Designing a Nanobody Against a Viral Methyltransferase

An aspartate lying close to basic residues is the most distinctive feature of this site, because it offers a binder a negative charge to pair with. The target is a methyltransferase from a viral metagenome, and the binder is a nanobody. Both are numbered sequentially along the chains shown, so antibody numbering schemes do not apply.

Target sequence: MPVHRYIWWLPRPRKCKYPGGFPLHFEKKLLSLLRIAPGEVCQPFAGMCEYGLRIDVRREVKPDIIADAHHLPVKDNIFQLTLLDPPYSDDYSKELFGTGKVHPSQYNKEAVRITKPGGFVVLYHYYLPERIKDTKWYAIIALITRQYHRARIVSIFRKLKLIISLEQFLPGKKE
Starting nanobody: EVQLVESGGGLVQAGGSLRLSCVASGITISNSRLAWYRQPPGNERDWVATIIYSSTYYADSVKGRFTVSRDNAKNTLYLQMNSLEPEDTATYYCWDPRNDIWGQGTLVTVSS

Structure prediction before any mutation:
């Protein structure tokens, strides 16, 4: 299946209290593209975003849940969309989030775990990442905010559907 | 001024049920984002459940046993706790993240 490709031109808000906030209307446009309701969304690095279930270690950004994205307290397979906007480095993470450590393999694993089979994991970053385990590529968005600024790469992955093998039912076990 | 007041805690046997109440003032509960947390003895506060308008979310440790609901007429948030286990022993808090207001807490003790 070919990967969908988009270019979005979205201005940044004029006033941004926290670095790394999303461009104006980004979340709304993303949810519309993927046909997902706000109640179906989790944001484990919430920041100033107002949509979905907001999780962050920082109390001052007023998250719905104070928790670490590397160990999310929610159960498996809840959300149609998990949106990740992680800090770039461990030093940046400590300055902004107070965590001190950022491990992409760990927070990606948690994002996939809490996402429904066939749901989306979205990574907002400066770089094109490798495919996340147990997902497939769905779309890539080059997000441009203004001239002379680095574009963002929005990587959209779809969680693989659960396949239940009939071999789980042992032949010798008769009802 | 936003205030949250929890009640309904007490001593209960393992396997039992208890309903906690959180009465809100200064906000309208029907259009609020509210949460239940618990603090086991000697431990940090752990998230239990969140209600956002019509959507509810539960911690993995309590899924299927606990239910969040609200009564808009009484401006009250409820936590129905069923099939209680000794590990559920904690002080339970109601939290309004938007205003960063916690209640005083209500103690739940589950005996074996």
């Amino acid at each position: 299946m070919p990967v969908h490709r988009y270019i979005w031109w979205l201005p940044r808000p004029r006033k941004c209290k926290y670095p790394g906030g999303f461009p104006l209307h980004f979340e709304k446009k993303l949810l519309s593209l993927l046909r997902i309701a706000p109640g179906e969304v989790c944001q484990p690095f919430a920041g100033m975003c107002e949509y979905g279930l907001r999780i962050d270690v920082r109390r001052e950004v007023k998250p719905d849940i104070i928790a670490d994205a590397h160990h999310l307290p929610v159960k498996d397979n809840i959300f149609q969309l998990t949106l990740l906007d992680p800090p770039y480095s461990d030093d940046y993470s400590k300055e902004l989030f107070g965590t001190g450590k950022v491990h992409p393999s760990q927070y990606n694993k948690e994002a996939v775990r809490i996402t429904k089979p066939g749901g989306f994991v979205v990574l907002y970053h400066y770089y094109l990442p490798e495919r996340i385990k147990d997902t497939k590529w769905y779309a890539i968005i080059a997000l441009i905010t203004r001239q002379y600024h680095r574009a963002r790469i929005v990587s959209i992955f779809r969680k693989l559907k659960l396949i239940i093998s009939l071999e789980q039912f042992l032949p010798g076990k008769k009802e | 001024e936003v205030q949250l007041v929890e009640s309904g805690g007490g001593l209960v046997q393992a396997g039992g049920s208890l309903r906690l109440s959180c009465v809100a003032s200064g906000i309208t509960i029907s259009n609020s984002r509210l949460a239940w947390y618990r603090q086991p003895p000697g431990n940090e506060r752990d998230w239990v459940a969140t209600i956002i308008y019509s959507s509810t979310y539960y911690a993995d440790s309590v899924k299927g046993r606990f239910t969040v609901s609200r009564d808009n007429a009484k401006n009250t948030l409820y936590l129905q706790m069923n099939s209680l286990e000794p590990e559920d022993t904690a002080t339970y808090y109601c939290w309004d993240p938007r205003n960063d207001i916690w209640g005083q807490g209500t103690l739940v003790t589950v005996s074996s």

The aspartate is target Asp64, with target Lys62 and Arg54 nearby. In the starting model, binder Arg33 in CDR1 formed a salt bridge with Asp64 and hydrogen-bonded to the backbone of target Gly52. Binder Tyr57 in CDR2 packed on target Leu53 and Phe79, framework Trp47 covered Ile65, Pro73 and Val74, and Asp100 in CDR3 paired with target Arg59. The structures are modelled, and each verdict on binding rests on a predicted score for the interface, not on an experiment.

Design 1. The substitutions Ile52Ala in CDR2 and Pro97Lys in CDR3 were made together, and the result was far inferior to the starting design by the score. Ile52 had packed on target Leu53 and Asp64, while Pro97 made only light contact with Lys62, Pro63 and Asp64. The model gave no dependable pose for the variant, so its new contacts are unknown. The smaller alanine may have given up useful packing, but the pair cannot be separated. The starting design remained the current lead.

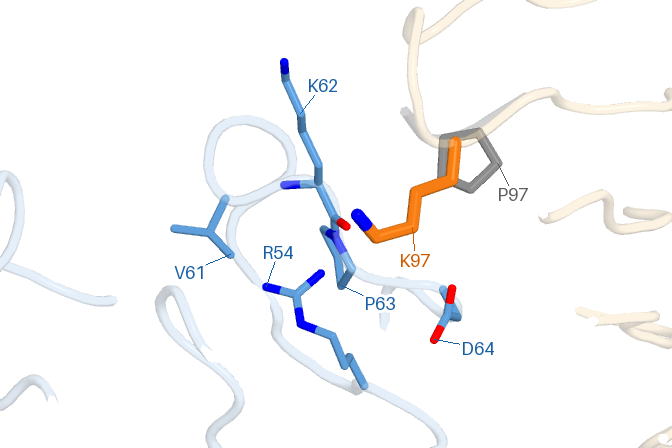
Pro97Lys, with the old side chain in gray, the new one in orange and target residues Arg54, Val61, Lys62, Pro63 and Asp64 in blue, the variant being laid onto the earlier pose. Each close-up shows one of several predicted models, with close polar atoms joined by dashes; the text counts only contacts that most of the models share.

Design 2. Thr50Asn and Tyr58Trp, both in CDR2, were joined by Asp100Lys in CDR3, and this design scored below the current lead. Thr50 and Tyr58 had touched the target only lightly, whereas Asp100 had a salt bridge with target Arg59. No reliable pose came back. A likely contributor is charge: lysine at 100 would put a positive group where a negative one had faced an arginine. The starting design was kept.

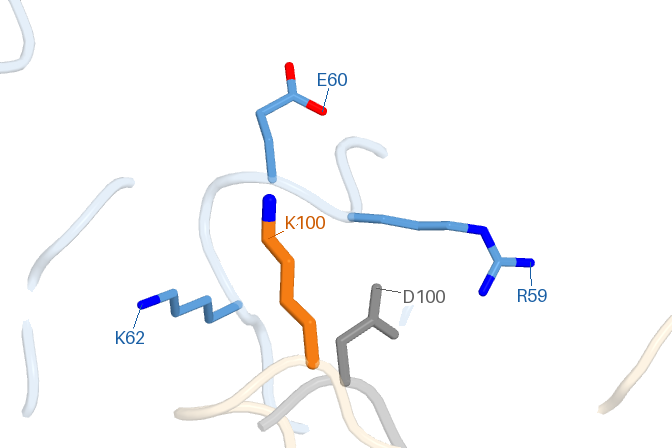
Asp100Lys in CDR3, shown with target residues Arg59, Glu60 and Lys62.

Design 3. Tyr57Leu in CDR2 and Pro97Ser in CDR3 brought a predicted loss against the current lead. Tyr57 had packed on target Leu53 and Phe79 and hydrogen-bonded to the backbone of Gly39. Leucine is greasy enough to pack but has neither an aromatic ring nor a hydroxyl, which may explain part of the loss. The pose was too uncertain to show what replaced those contacts, and the lead did not change.

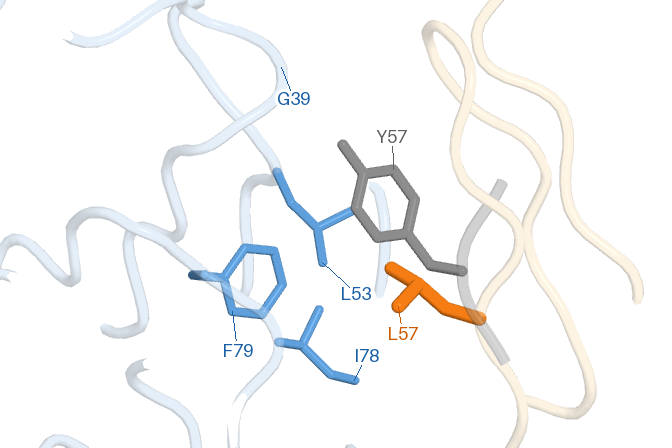
Tyr57Leu in CDR2, shown with target residues Gly39, Leu53, Ile78 and Phe79.

Design 4. Four substitutions, Arg33Leu, Tyr57Leu, Pro97Leu and Arg98Asn, were combined, and predicted affinity was far lower than the current lead's. Arg33 had bridged to Asp64, and the backbone of Arg98 in CDR3 had hydrogen-bonded to target Lys62. Leucine at 33 has no charge to offer Asp64, a plausible reason for some of the damage. With four changes and no trustworthy pose, the shares cannot be divided. The starting design still led.

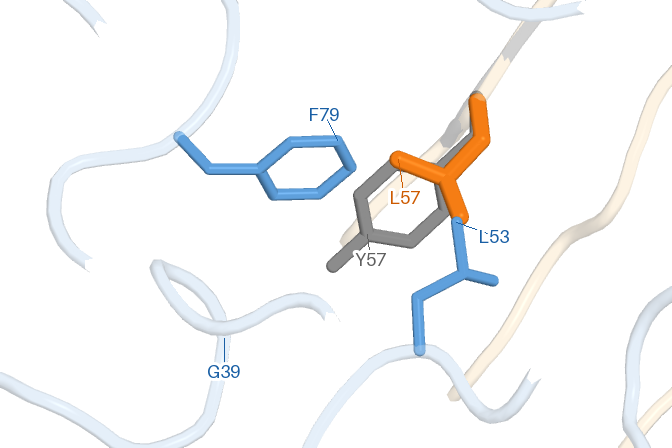
Tyr57Leu again, laid onto the earlier pose with target residues Gly39, Leu53 and Phe79.

Design 5. Ile29Val and Arg33Tyr in CDR1 were made with Tyr53Phe and Ser55Met in CDR2, a set far inferior to the current lead by the score. Ile29 and Tyr53 had no steady contact with the target, and Ser55 only brushed Gly39. Arg33 was the one strong contact replaced, and tyrosine is uncharged at physiological pH, so losing the bridge to Asp64 is the likeliest cause. The model could not settle on a pose, and the starting design stayed in place.

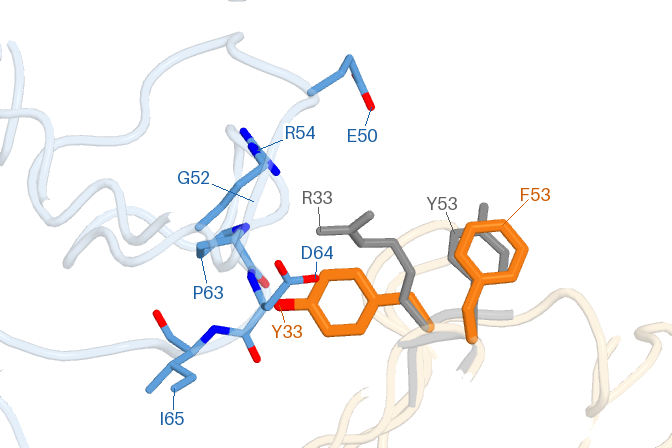
Arg33Tyr and Tyr53Phe laid onto the earlier pose, with target residues Glu50, Gly52, Arg54, Pro63, Asp64 and Ile65.

Design 6. Ile52Ala, Ser55Lys and Tyr57Phe, all in CDR2, were introduced together, and the design scored far above the current lead. Lys55 gained a salt bridge with target Glu40, a hydrogen bond to the backbone of Gly39, and packing on Ile78 and Phe79. Phe57 gave up the tyrosine's hydrogen bond but packed on Leu53, Ile65, Val74 and Phe79, while Ala52 kept only a light touch on Leu53. The lysine's charge suits Glu40, which probably helped, though the three were never tested apart. All three were carried forward in the new lead.

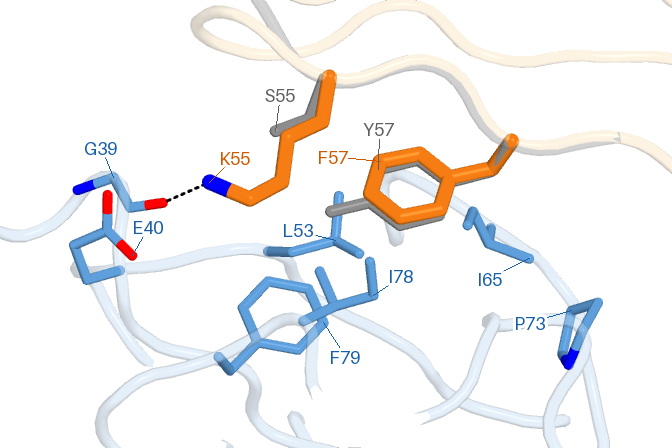
Tyr57Phe and Ser55Lys, with the old binder laid onto the new pose and target residues Gly39, Glu40, Leu53, Ile65, Pro73, Ile78 and Phe79.

Design 7. Tyr53Phe in CDR2 and Pro97Lys in CDR3 were added to that lead, giving a predicted gain. Tyr53 had packed on target Pro38, Gly39 and Gly52 and hydrogen-bonded to the Gly52 backbone; Phe53 lost that bond and packed on Gly39, Gly52 and Leu53. Lys97 formed a salt bridge with Asp64, despite lying near the like charge of Arg54. That new charge pairing may account for some of the gain. Both substitutions joined the current lead.

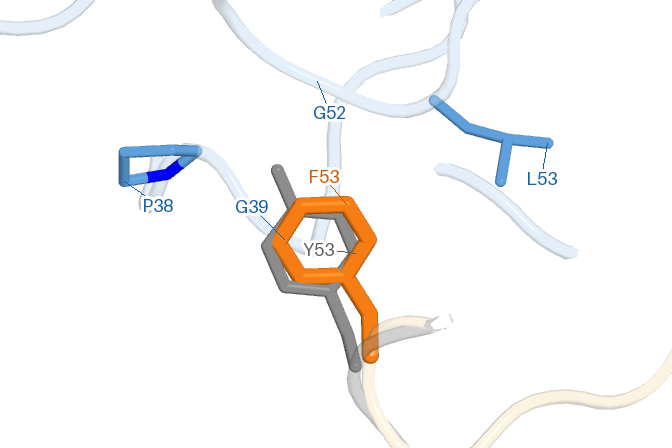
Tyr53Phe in CDR2, shown with target residues Pro38, Gly39, Gly52 and Leu53.

Design 8. Arg33Leu, Lys55Arg, Trp95Glu and Lys97Trp were tried as a set, and it scored far below the current lead. Arg33 and Lys97 had both bridged to Asp64, Lys55 had bridged to Glu40, and Trp95 in CDR3 had packed on target Lys62. Neither leucine at 33 nor tryptophan at 97 can supply the lost positive charge, a probable part of the failure. No firm pose emerged, and the lead from design 7 stood.

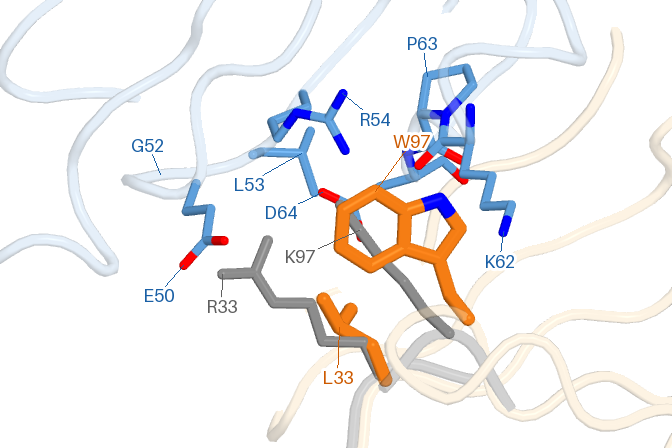
Lys97Trp and Arg33Leu laid onto the earlier pose, with target residues Glu50, Gly52, Leu53, Arg54, Lys62, Pro63 and Asp64.

Design 9. With Arg33Tyr in CDR1 and Asp100Phe in CDR3, predicted affinity was far lower than the current lead's. Arg33 had paired with Asp64, and Asp100 by now had a salt bridge with target Lys62. Both replacements are uncharged, so each would forfeit its bridge; that is a reasonable inference, although the new pose was too unsure to confirm it. The design 7 lead was retained.

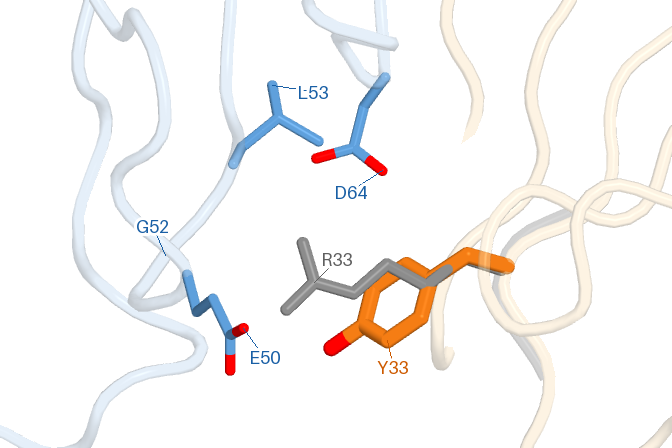
Arg33Tyr laid onto the earlier pose, with target residues Glu50, Gly52, Leu53 and Asp64.

Design 10. Thr28Asp and Ile29Val in CDR1, Ser54Gly in CDR2 and Lys97Arg in CDR3 were combined, and the design was superior to the current lead by the score. The first three positions had no steady target contact before or after. Arg97 kept the salt bridge with Asp64 and added packing on target Arg54, a possible source of the gain. Elsewhere, Arg33 lost a hydrogen bond to the Glu50 backbone and Trp47 lost its packing on Ile66, so the contacts do not point one way. All four substitutions went into the new lead.

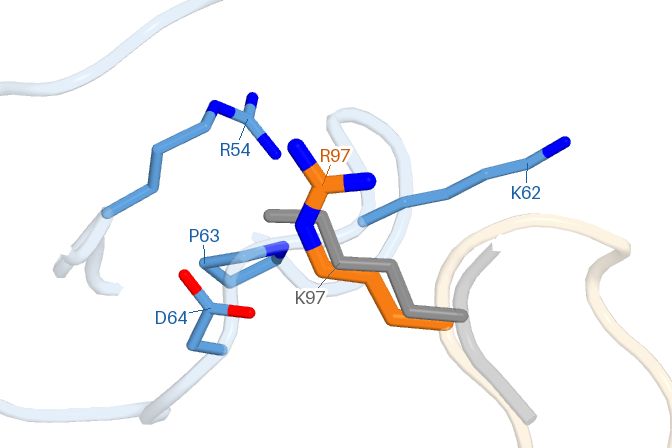
Lys97Arg in CDR3, shown with target residues Arg54, Lys62, Pro63 and Asp64.

Design 11. Arg33Ser, Phe53Tyr, Tyr58Phe and Trp95Lys together left the design far below the current lead by the score. Ser33 kept only a hydrogen bond to Asp64 in place of the arginine's salt bridge, packing and bond to the Gly52 backbone. Tyr53 no longer packed on Leu53, and Lys95 merely grazed target Lys62, a like charge. New salt bridges from framework Glu44 and Asp46 to target Arg59 did not offset this. The weaker grip on Asp64 probably mattered, and the design 10 lead held.

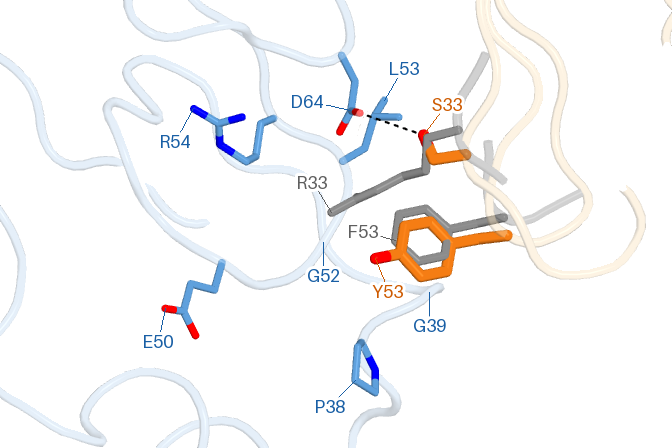
Phe53Tyr and Arg33Ser, with target residues Pro38, Gly39, Glu50, Gly52, Leu53, Arg54 and Asp64.

Design 12. Four CDR2 substitutions, Thr50Ser, Phe53His, Phe57Leu and Tyr58Ile, produced a large predicted loss against the current lead. Thr50 had hydrogen-bonded to the Asp64 backbone and packed on Asp64 and Ile65, while Phe53 and Phe57 had covered Leu53 and its neighbors. Replacing two phenylalanines with a more polar histidine and a nonaromatic leucine may have weakened that greasy contact. The pose was not dependable, and the lead was unchanged.

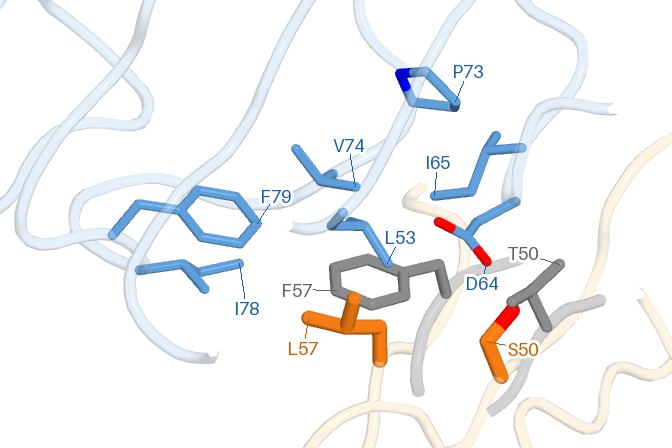
Phe57Leu and Thr50Ser, with target residues Leu53, Asp64, Ile65, Pro73, Val74, Ile78 and Phe79.

Design 13. Lys55Arg in CDR2 and Arg97Lys in CDR3 made a design inferior to the current lead by the score. Arg55 lost the salt bridge with Glu40 and the packing on Phe79, bonding instead to the Ile78 backbone and coming close to the like charge of target Lys116. Lys97 still bridged to Asp64 but no longer packed on Arg54. Crowding of positive charges near Lys116 is one plausible cost. The design 10 lead continued.

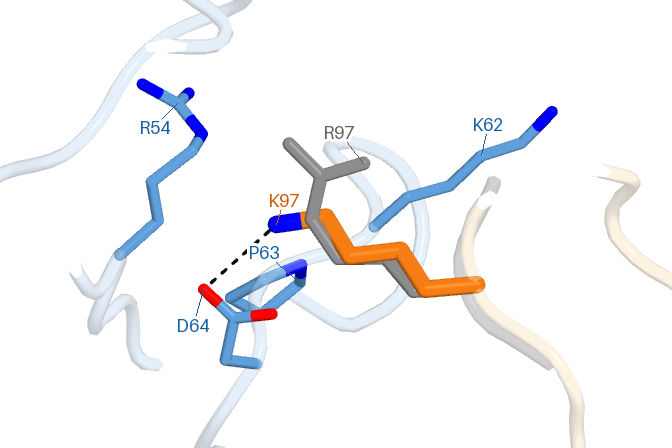
Arg97Lys in CDR3, shown with target residues Arg54, Lys62, Pro63 and Asp64.

Design 14. Lys55Asn and Tyr58Phe, both in CDR2, gave a design that scored below the current lead. Asn55 only skimmed target Ile78, losing the bridge to Glu40, the bond to the Gly39 backbone and the packing on Phe79. Position 58 touched Pro73 lightly either way. Asparagine is shorter and uncharged, which fits the lost contacts and probably the lower score. Neither change was adopted.

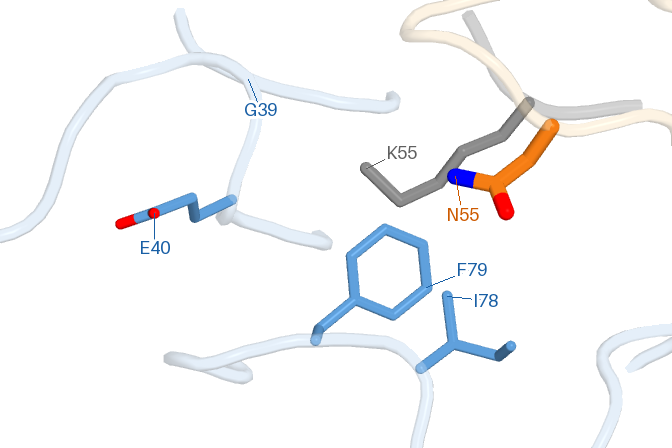
Lys55Asn in CDR2, shown with target residues Gly39, Glu40, Ile78 and Phe79.

Design 15. Asp28Thr, Phe53Tyr, Lys55Arg and Arg97Lys were made at once, and predicted affinity was far lower than the current lead's. Arg55 this time kept its bridge to Glu40 and its bond to the Gly39 backbone, but lost packing on Phe79 and again sat near Lys116. Tyr53 dropped its packing on Leu53, and Lys97 its packing on Arg54; position 28 touched nothing steadily. These modest contact changes do not fully explain so large a drop. The lead stayed as it was.

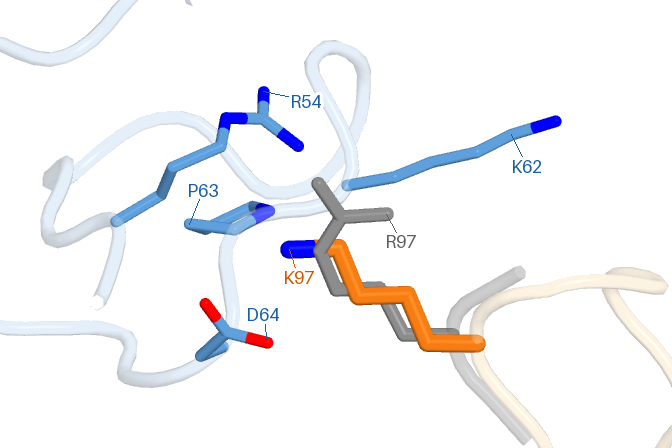
Arg97Lys within this second combination, shown with target residues Arg54, Lys62, Pro63 and Asp64.

Design 16. Arg33Tyr in CDR1 and Thr50Arg in CDR2 resulted in a design far inferior to the current lead by the score. Arg33 had bridged to Asp64, and the small Thr50 had bonded to that residue's backbone while packing on Ile65. Arginine is much bulkier than threonine and may not fit there, but the model offered no secure pose to test the idea. The design 10 lead was kept.

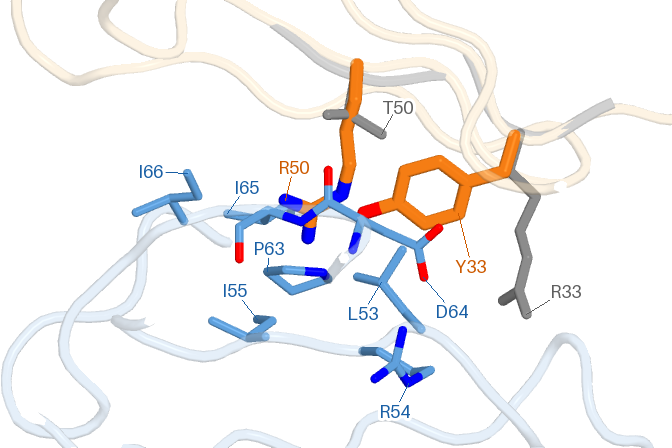
Arg33Tyr and Thr50Arg laid onto the earlier pose, with target residues Leu53, Arg54, Ile55, Pro63, Asp64, Ile65 and Ile66.

Design 17. Arg33Gly, Phe57Leu and Tyr58Phe were combined, and the predicted loss against the current lead was large. Glycine has no side chain with which to replace Arg33's salt bridge to Asp64, a likely contributor. Phe57 had also packed on Leu53, Ile65, Val74 and Phe79, and leucine lacks its ring. The new arrangement could not be modelled with confidence, and the lead was not replaced.

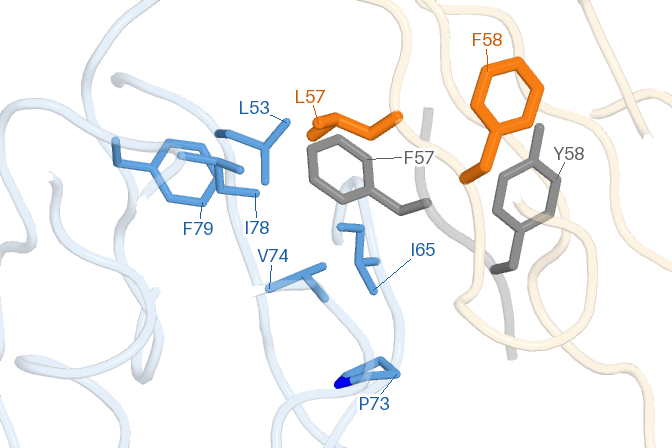
Phe57Leu and Tyr58Phe, with target residues Leu53, Ile65, Pro73, Val74, Ile78 and Phe79.

Design 18. Phe53Leu and Phe57Ala in CDR2, with Asp100Glu in CDR3, scored below the current lead. Leu53 still packed on Gly39, Gly52 and Leu53 of the target, and Glu100 preserved both the packing and the salt bridge with Lys62. Ala57, however, packed only on Ile65, and Lys55 lost its bond to the Gly39 backbone. The small alanine covers less greasy surface, which may be the main cost. The lead survived unchanged.

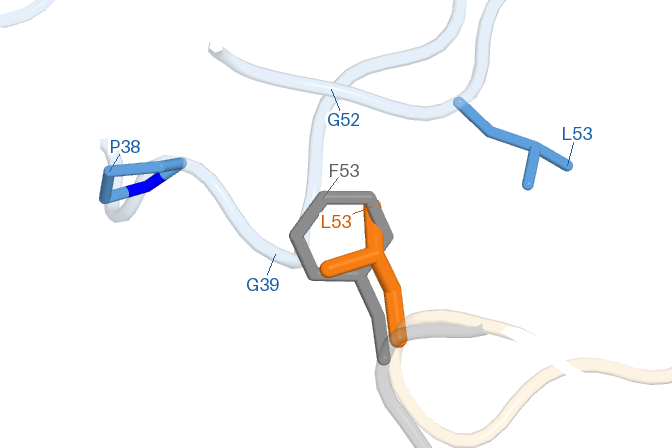
Phe53Leu in CDR2, shown with target residues Pro38, Gly39, Gly52 and Leu53.

The best design overall was therefore design 10, whose predicted affinity is far higher than that of the starting nanobody. It differs from the start by Thr28Asp, Ile29Val, Ile52Ala, Tyr53Phe, Ser54Gly, Ser55Lys, Tyr57Phe and Pro97Arg.

Final nanobody: EVQLVESGGGLVQAGGSLRLSCVASGIDVSNSRLAWYRQPPGNERDWVATIAFGKTFYADSVKGRFTVSRDNAKNTLYLQMNSLEPEDTATYYCWDRRNDIWGQGTLVTVSS

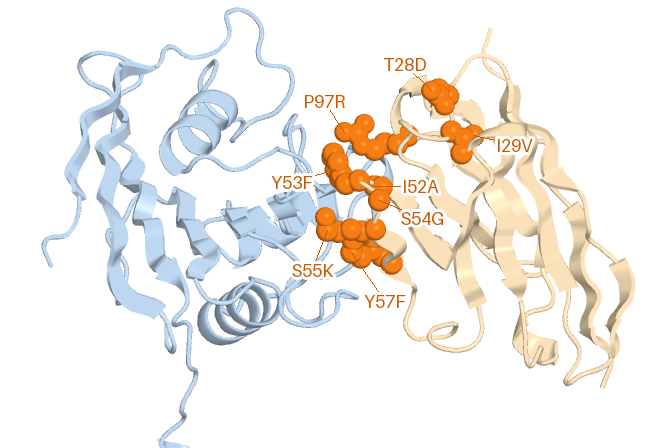
The whole final complex, with the target in pale blue, the binder in pale orange and the side chains that differ from the start as orange spheres.

What this target wants from a binder

No substitution was tested alone, so these lessons are what the predictions favor, not settled rules. The firmest concerns Asp64, which calls for positive charge. Arginine at binder position 33 is favored, since every design that replaced it, with leucine, tyrosine, serine or glycine, fell far behind. Position 97 can add a second positive charge: lysine arrived with one gain and arginine with another, although lysine also appeared in losing combinations.

Position 55 favors lysine, which reaches Glu40, Gly39, Ile78 and Phe79. Asparagine came with a loss of those contacts, and arginine, though also positive, appeared only in designs that lost ground. Position 57 favors phenylalanine against Leu53, Ile65, Val74 and Phe79; leucine and alanine there always accompanied losses. Phenylalanine also looks suitable at 53, with weaker evidence, because its replacements always came with other changes.

At position 50, a small threonine beside Asp64 and Ile65 is the safest choice. Position 100 favors a negative charge facing Lys62; aspartate is the tested favorite, and glutamate kept the same contacts in a design that lost for reasons that may lie elsewhere. Tryptophan at 95 is worth keeping over Lys62, although its replacements were tried only in crowded combinations. Alanine at 52 appeared in both a failure and a large gain, so its value depends on its companions or remains unclear. Above all, avoid removing the positive charge that faces Asp64, shrinking the aromatic side chain at 57, or placing extra positive charge near Lys116.